Interviewer: This site on the flagellar FliJ protein from Scardovia wiggsiae mixes greasy and aromatic side chains with charged ones along its helices. A binder has to cover the former while accommodating the latter.

The target is MDSSDYANIRSQSQFDSAYADISRELRARRDALEEQRSAVISEYSRMEEKWLEANSCVADTVRFVNELAAEGLIDEYFSGEAGLLESQRCAAFSELDDMAYARDCALREIDETYEAFERESIHRIHELDEAYGRFRKERYKGRR

Our 64-residue minibinder starts as MRKESFEEGIDILIEYAKDFAEKAKKIREKDEDGESEDFDEEELKELIEAFFIALSFFRFIFFR

The two are predicted to dock like this:
């Protein structure tokens, strides 16, 4: 699908058809990009929601252990274990940032792919316009 | 990232937390009824240690 595809343009109808094809392909690619972006956003939102739910569960466990220990209902040994869990939970918060970064990288890659396709489409339109313009000028010149 | 395994790992962690919460509720209920001596500390110790190991392993797998 290179510039050679336009060497045979000999009429306004052929030009209009080629232009419409390029425009249709670009629009279809943009629609596909929007679906890809939405899927990535939705997937990472669900993962974040699940991670926050797990984090909340760990926090609840730590709270229950410390309350029971403070009331003398369980051995204070368990407060040490709760401290270890809390340390893991706190360290895990930086991992939310890692997930957000991964999401942003995936979105950027999708956008960069579209931008490359858009640049190619613009280039194809310029080649089409130049090819048809040259044909029209040669046809006019040949009448004289 | 392995998204299906991630969610399965989270569900396991949540199950550990729910199991612990249920046992904690029973301990408190028995204490309020004056029956506080039937608590199995060794079982609770094993549960919290398993929870810690599971959380540590999950983090190692998915965030290392």
């Amino acid at each position: 699908m290179d510039s050679s595809d336009y060497a045979n343009i000999r009429s306004q109808s052929q030009f209009d058809s080629a232009y419409a094809d390029i425009s249709r392909e670009l629009r279809a690619r943009r629609d596909a990009l929007e679906e890809q972006r939405s899927a990535v956003i939705s997937e990472y939102s669900r993962m974040e929601e699940k991670w926050l739910e797990a984090n909340s569960c760990v926090a609840d466990t730590v709270r229950f252990v410390n309350e029971l220990a403070a009331e003398g209902l369980i051995d204070e040994y368990f407060s040490g274990e709760a401290g270890l869990l809390e340390s893991q939970r706190c360290a895990a918060f930086s991992e939310l940032d890692d997930m957000a970064y991964a999401r942003d990288c995936a979105l950027r890659e999708i956008d960069e792919t579209y931008e490359a396709f858009e640049r190619e489409s613009i280039h194809r339109i310029h080649e089409l316009d130049e090819a048809y313009g040259r044909f029209r000028k040669e046809r006019y010149k040949g009448r004289r | 990232m392995r998204k299906e395994s991630f969610e399965e790992g989270i569900d396991i962690l949540i199950e550990y937390a729910k199991d612990f919460a249920e046992k904690a509720k029973k301990i408190r209920e028995k204490d309020e009824d004056g029956e506080s001596e039937d608590f199995d500390e060794e079982e609770l110790k094993e549960l919290i240690e398993a929870f810690f190991i599971a959380l540590s392993f999950f983090r190692f797998i998915f965030f290392r």

Designer: Every structure and binding effect here is predicted, and none is measured.

Interviewer: Take F6Y/K45F/I48V/R59T. The binder's F6 lies against target M47, W51 and M99. In its second helix, K45 meets target Y77 and F78, I48 meets F78, E81 and L85, and R59 pairs with E95. Is it expected to bind less well?

Designer: Yes, weaker binding is predicted. The pose shifts, Y6 only grazes the target, F45 loses touch and V48 keeps just F78. T59 trades the salt bridge for a hydrogen bond to target Q88. Thinner packing probably contributes, but no single replacement can be blamed.

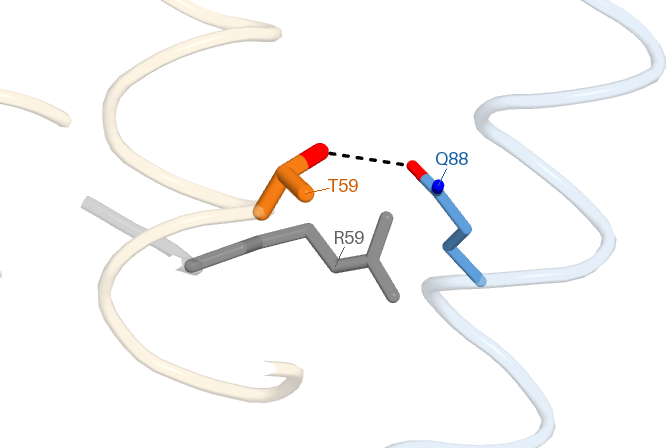
R59T near target Q88, with the old binder laid onto the new pose, the old side chain gray, the new one orange and target residues blue. Throughout, dashed lines are the polar contacts of just the one model drawn; the text follows the consensus of the predictions, so the two can differ.

Interviewer: In E7D/F20N/L44V/K45L, the binder's E7 starts out paired with target R46, F20 covers T61, F64 and V65, and L44 and K45 both meet F78. Keep it or drop it?

Designer: Drop it; predicted binding suffers badly. D7 preserves the salt bridge and V44 finds target I74, but N20 and L45 make no lasting contact. Leaving the hydrophobic patch under binder position 20 uncovered is one plausible cost.

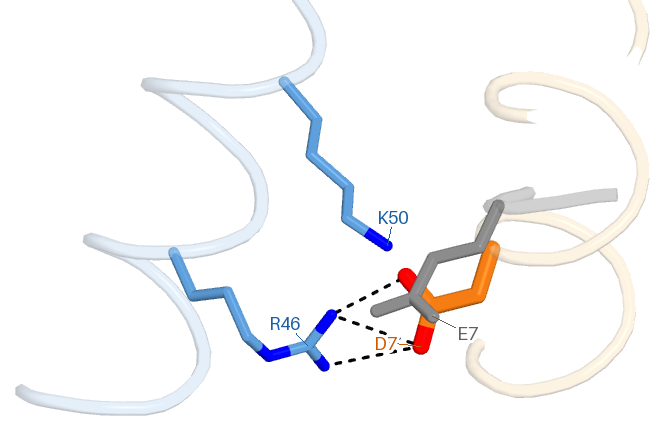
E7D beside target R46 and K50.

Interviewer: What's I10V/I14N/F20S/L44I likely to do? Binder I10 touches target K50, W51 and A54, I14 touches E53 and C57, and F20 and L44 sit as before.

Designer: Likely diminish predicted binding sharply. V10 no longer reaches target A54, and S20 disengages. N14 hydrogen-bonds to the backbone of target K50 and I44 adds I74, but these gains apparently cannot offset making the first helix's binding face smaller and more polar.

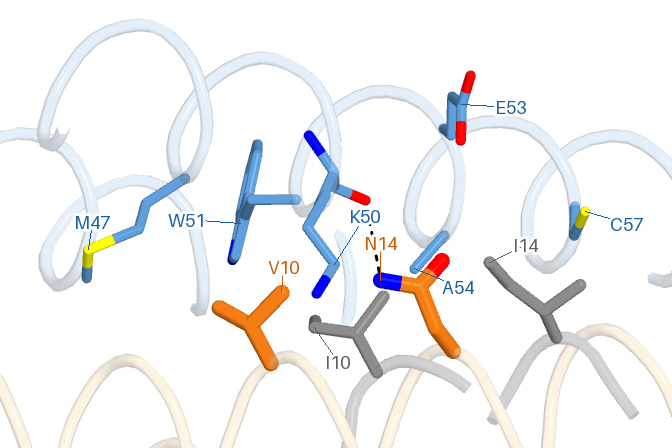
I10V and I14N among target M47, K50, W51, E53, A54 and C57.

Interviewer: Should F6Y alone be avoided? That phenylalanine rests among target M47, W51 and M99.

Designer: In this baseline, yes; predicted binding drops. Y6 merely brushes target W51 and M99, and farther away binder I48 loses target F78. The added hydroxyl may be unwelcome in a greasy spot when it finds no hydrogen-bond partner.

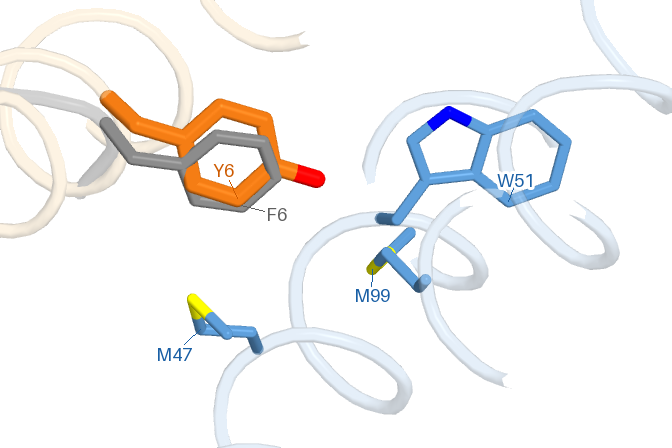
F6Y with target M47, W51 and M99.

Interviewer: Consider K3D/A17L/D31G/F58M, where the original residues touch target E43 and M47, C57, L73 and W51, respectively. Does it retain less predicted affinity than the baseline?

Designer: Yes, it is predicted to retain less. The pose moves, D3 lets go and G31 hardly reaches target L73, although L17 adds target V58 and M58 stays on W51. Putting an acid where lysine lay beside target E43 could be part of the cost.

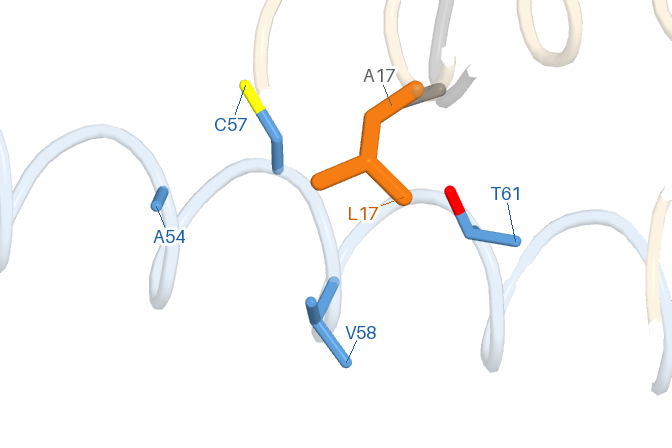
A17L facing target A54, C57, V58 and T61.

Interviewer: Binder R28, in the first helix, forms salt bridges with target E67 and E71. Would R28L be a stronger or a weaker candidate?

Designer: Stronger, by the prediction, so it becomes the baseline. L28 nestles against target F64, E67 and L68, while binder K30 takes up the pairing with E71. Exposed salt bridges often yield little because water competes for the charges, so covering hydrophobic surface is probably worth more here.

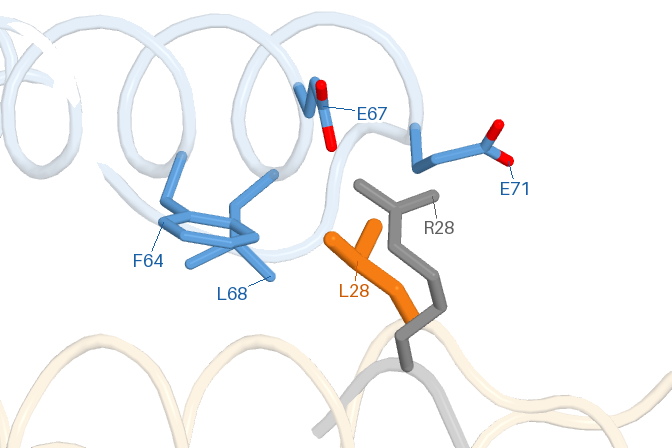
R28L with target F64, E67, L68 and E71.

Interviewer: Now F6Y/I10L/D31H/A54V. In this baseline, binder F6 touches only target M47, and I10 touches K50, W51 and A54. The binder's D31 and its own A54 make no stable contact. Is it expected to bind less well?

Designer: No, better binding is predicted, and the whole set carries forward. In a shifted pose, Y6 lies against target M47 and W51 and hydrogen-bonds to W51 and E95. L10 keeps target K50 and W51, H31 hydrogen-bonds to E71 and meets L73, and V54 skims T61. The tyrosine's hydroxyl now has partners, which may explain the contrast with F6Y alone, though the credit belongs to the group.

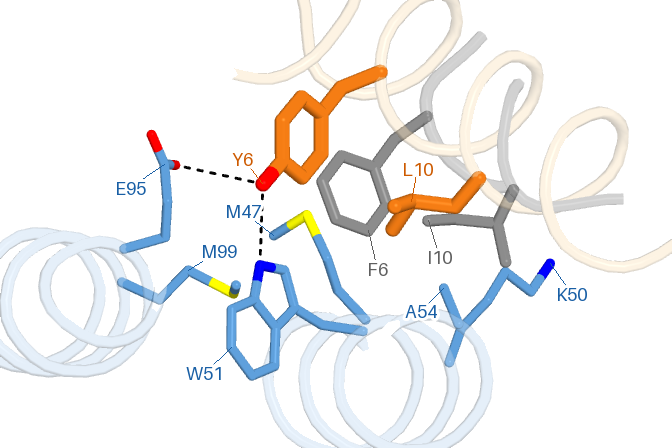
F6Y and I10L with target M47, K50, W51, A54, E95 and M99.

Interviewer: Binder F52, in the second helix, now leans on target F78. Would you keep F52Y or drop it?

Designer: Either way; predicted binding hardly shifts, so the baseline stays. Y52 holds the same contact. The ring presumably does the work, with the hydroxyl adding little.

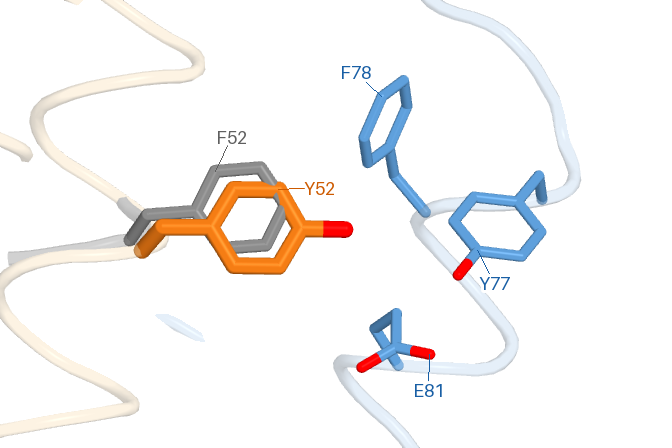
F52Y near target Y77, F78 and E81.

Interviewer: What's D11Y/K18R/A24M/V54N likely to do? Binder D11 pairs with target K50 and K18 with E53, while A24 sits against F64 and V54 skims T61.

Designer: Likely diminish modelled binding greatly. The prediction finds no reliable arrangement for the complex, so there are no new contacts to interpret. Methionine might crowd a space that suits alanine, but that is a guess among four replacements.

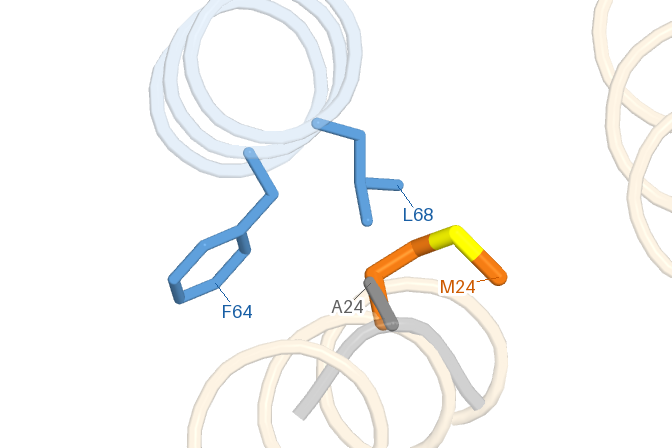
A24M beside target F64 and L68.

Interviewer: The binder's own E43, in its second helix, has no sustained contact with the target. Should E43D be avoided?

Designer: Not necessarily; it's predicted to be neutral, and the baseline stands. D43 also stays clear of the target. Shortening a side chain outside the interface while keeping its charge probably disturbs little.

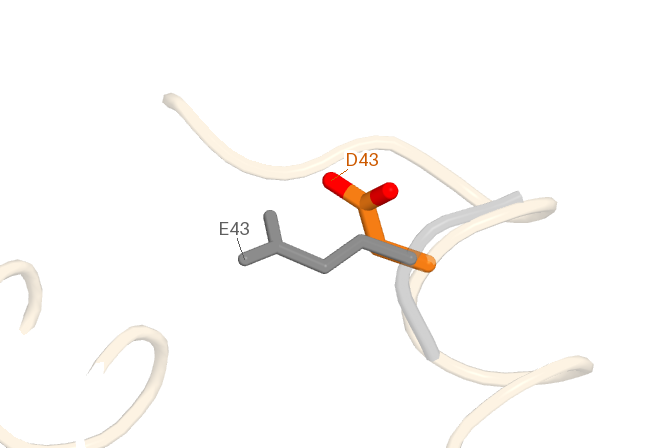
E43D, with no target residue close enough to draw.

Interviewer: Binder F58 now sits among target V58, L85, Q88 and R89. Does F58H retain less predicted affinity?

Designer: No, its computed affinity is about the same, and we keep F58. H58 loses target R89, holds the others and hydrogen-bonds to Q88. That bond may compensate for a smaller, less greasy ring.

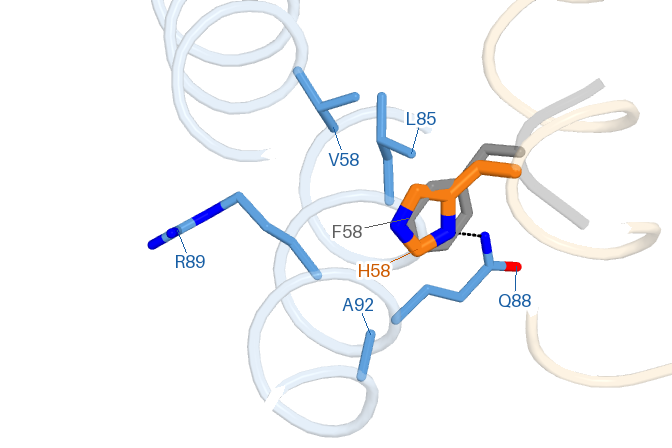
F58H with target V58, L85, Q88, R89 and A92.

Interviewer: Binder I48 rests against target F78. Would I48L be a stronger or a weaker candidate?

Designer: Neither; it seems equivalent in the model, and isn't adopted. L48 meets the same ring, which suggests that either branching pattern covers it adequately.

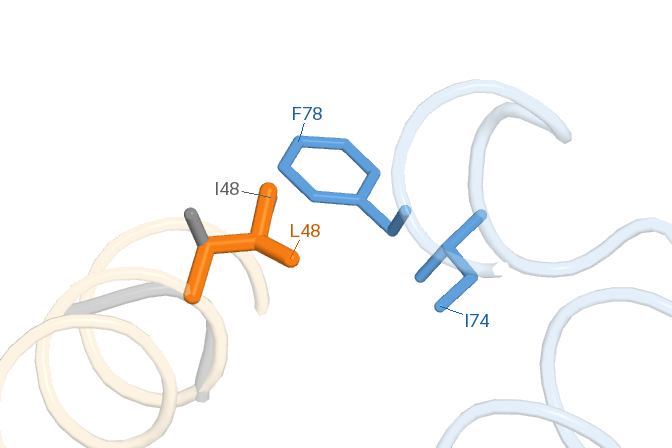
I48L near target I74 and F78.

Interviewer: In F39I/I48L/I61T/F63N, the binder's loop residues F39 and F63 begin on target L73 and Q88, respectively. I48 is on F78, and I61 has no regular partner. Is it expected to bind less well?

Designer: No, comparable binding is predicted, leaving the baseline unchanged. I39 only brushes target L73, L48 keeps F78, and neither T61 nor N63 engages. Binder R59 also loses its hydrogen bond to target Q88. The weakened contacts appear to be dispensable.

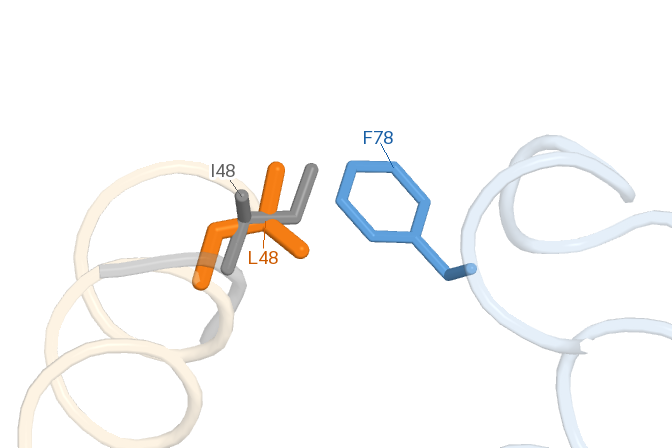
I48L against target F78.

Interviewer: Keep or drop D11S/F20Y/K25S/F39M? Binder D11 pairs with target K50, F20 covers T61, F64 and V65, K25 lies along F64, and F39 meets L73.

Designer: Either way; modelled binding stays roughly level, so nothing carries forward. S11 hydrogen-bonds to target K50, Y20 covers the same patch, M39 keeps L73 and S25 just grazes F64. Similar contacts probably stand in for the originals, and the salt bridge at binder position 11 looks optional.

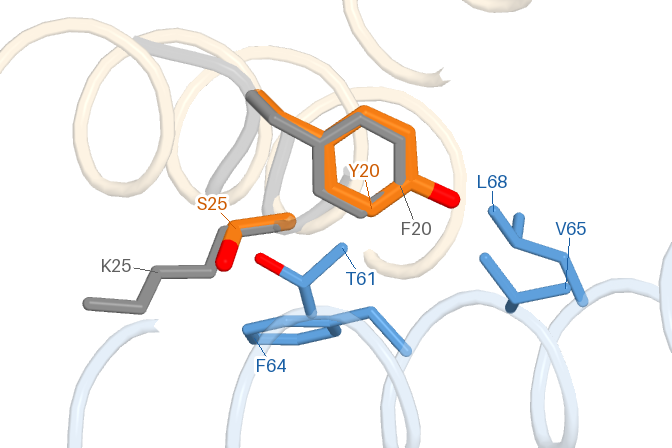
F20Y and K25S with target T61, F64, V65 and L68.

Interviewer: Binder K18, midway along the first helix, pairs with target E53 and touches C57. What's K18P likely to do?

Designer: Likely diminish computed binding severely. P18 loses both partners, the pose changes, and binder Y6 loses its hydrogen bonds to target W51 and E95. Proline lacks the backbone NH that a helix relies on, so distortion may matter as well as the lost charge.

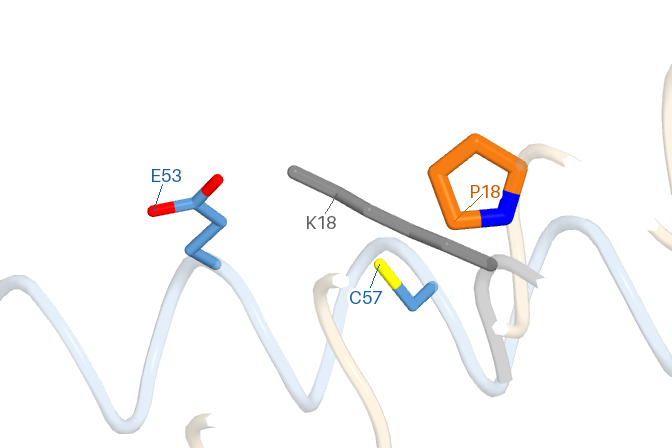
K18P opposite target E53 and C57.

Interviewer: Should F20H be avoided, given that binder F20 covers target T61, F64 and V65?

Designer: Not necessarily; it's neutral in the prediction, and F20 stays. H20 keeps only target T61, while binder I48 gains target I74 and F52 gains E81. The contacts don't fully explain this tolerance. A ring may be enough, since asparagine and serine appear only in designs predicted to be much weaker, but those carry other replacements too.

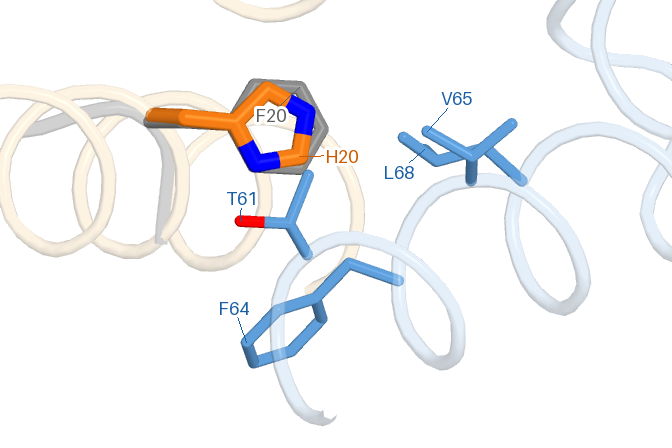
F20H with target T61, F64, V65 and L68.

Interviewer: Which design comes out best overall?

Designer: The one carrying F6Y/I10L/R28L/D31H/A54V. It has a confidently modelled interface and is predicted to bind far better than the start.

Its sequence is MRKESYEEGLDILIEYAKDFAEKAKKILEKHEDGESEDFDEEELKELIEAFFIVLSFFRFIFFR

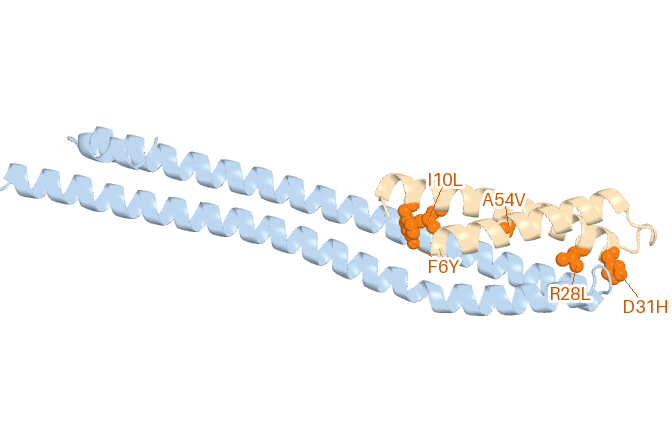
The whole final complex, with the target pale blue, the binder pale orange and side chains that differ from the start as orange spheres.

Interviewer: So what does this target want from a binder?

Designer: The predictions favor a long hydrophobic face with polar partners along its edges. In the binder's first helix, that means leucine at 28 against target F64 and L68, a ring at 20 near target T61, and an aliphatic residue at 10 against target W51. Tyrosine at binder position 6 and histidine at 31 belong to a favored combination, where they hydrogen-bond to target W51 and E95, and to E71, respectively.

The second helix covers target F78 with I48, F51 and F52, and target L85 with L55 and F58. Leucine at binder position 48, tyrosine at 52 and histidine at 58 are each tolerated.

The predictions argue against proline at binder position 18, and against tyrosine at 6 when its hydroxyl has no partner. Less certainly, they discourage small polar residues at 20 and combinations that strip hydrophobic side chains from the first helix's binding face.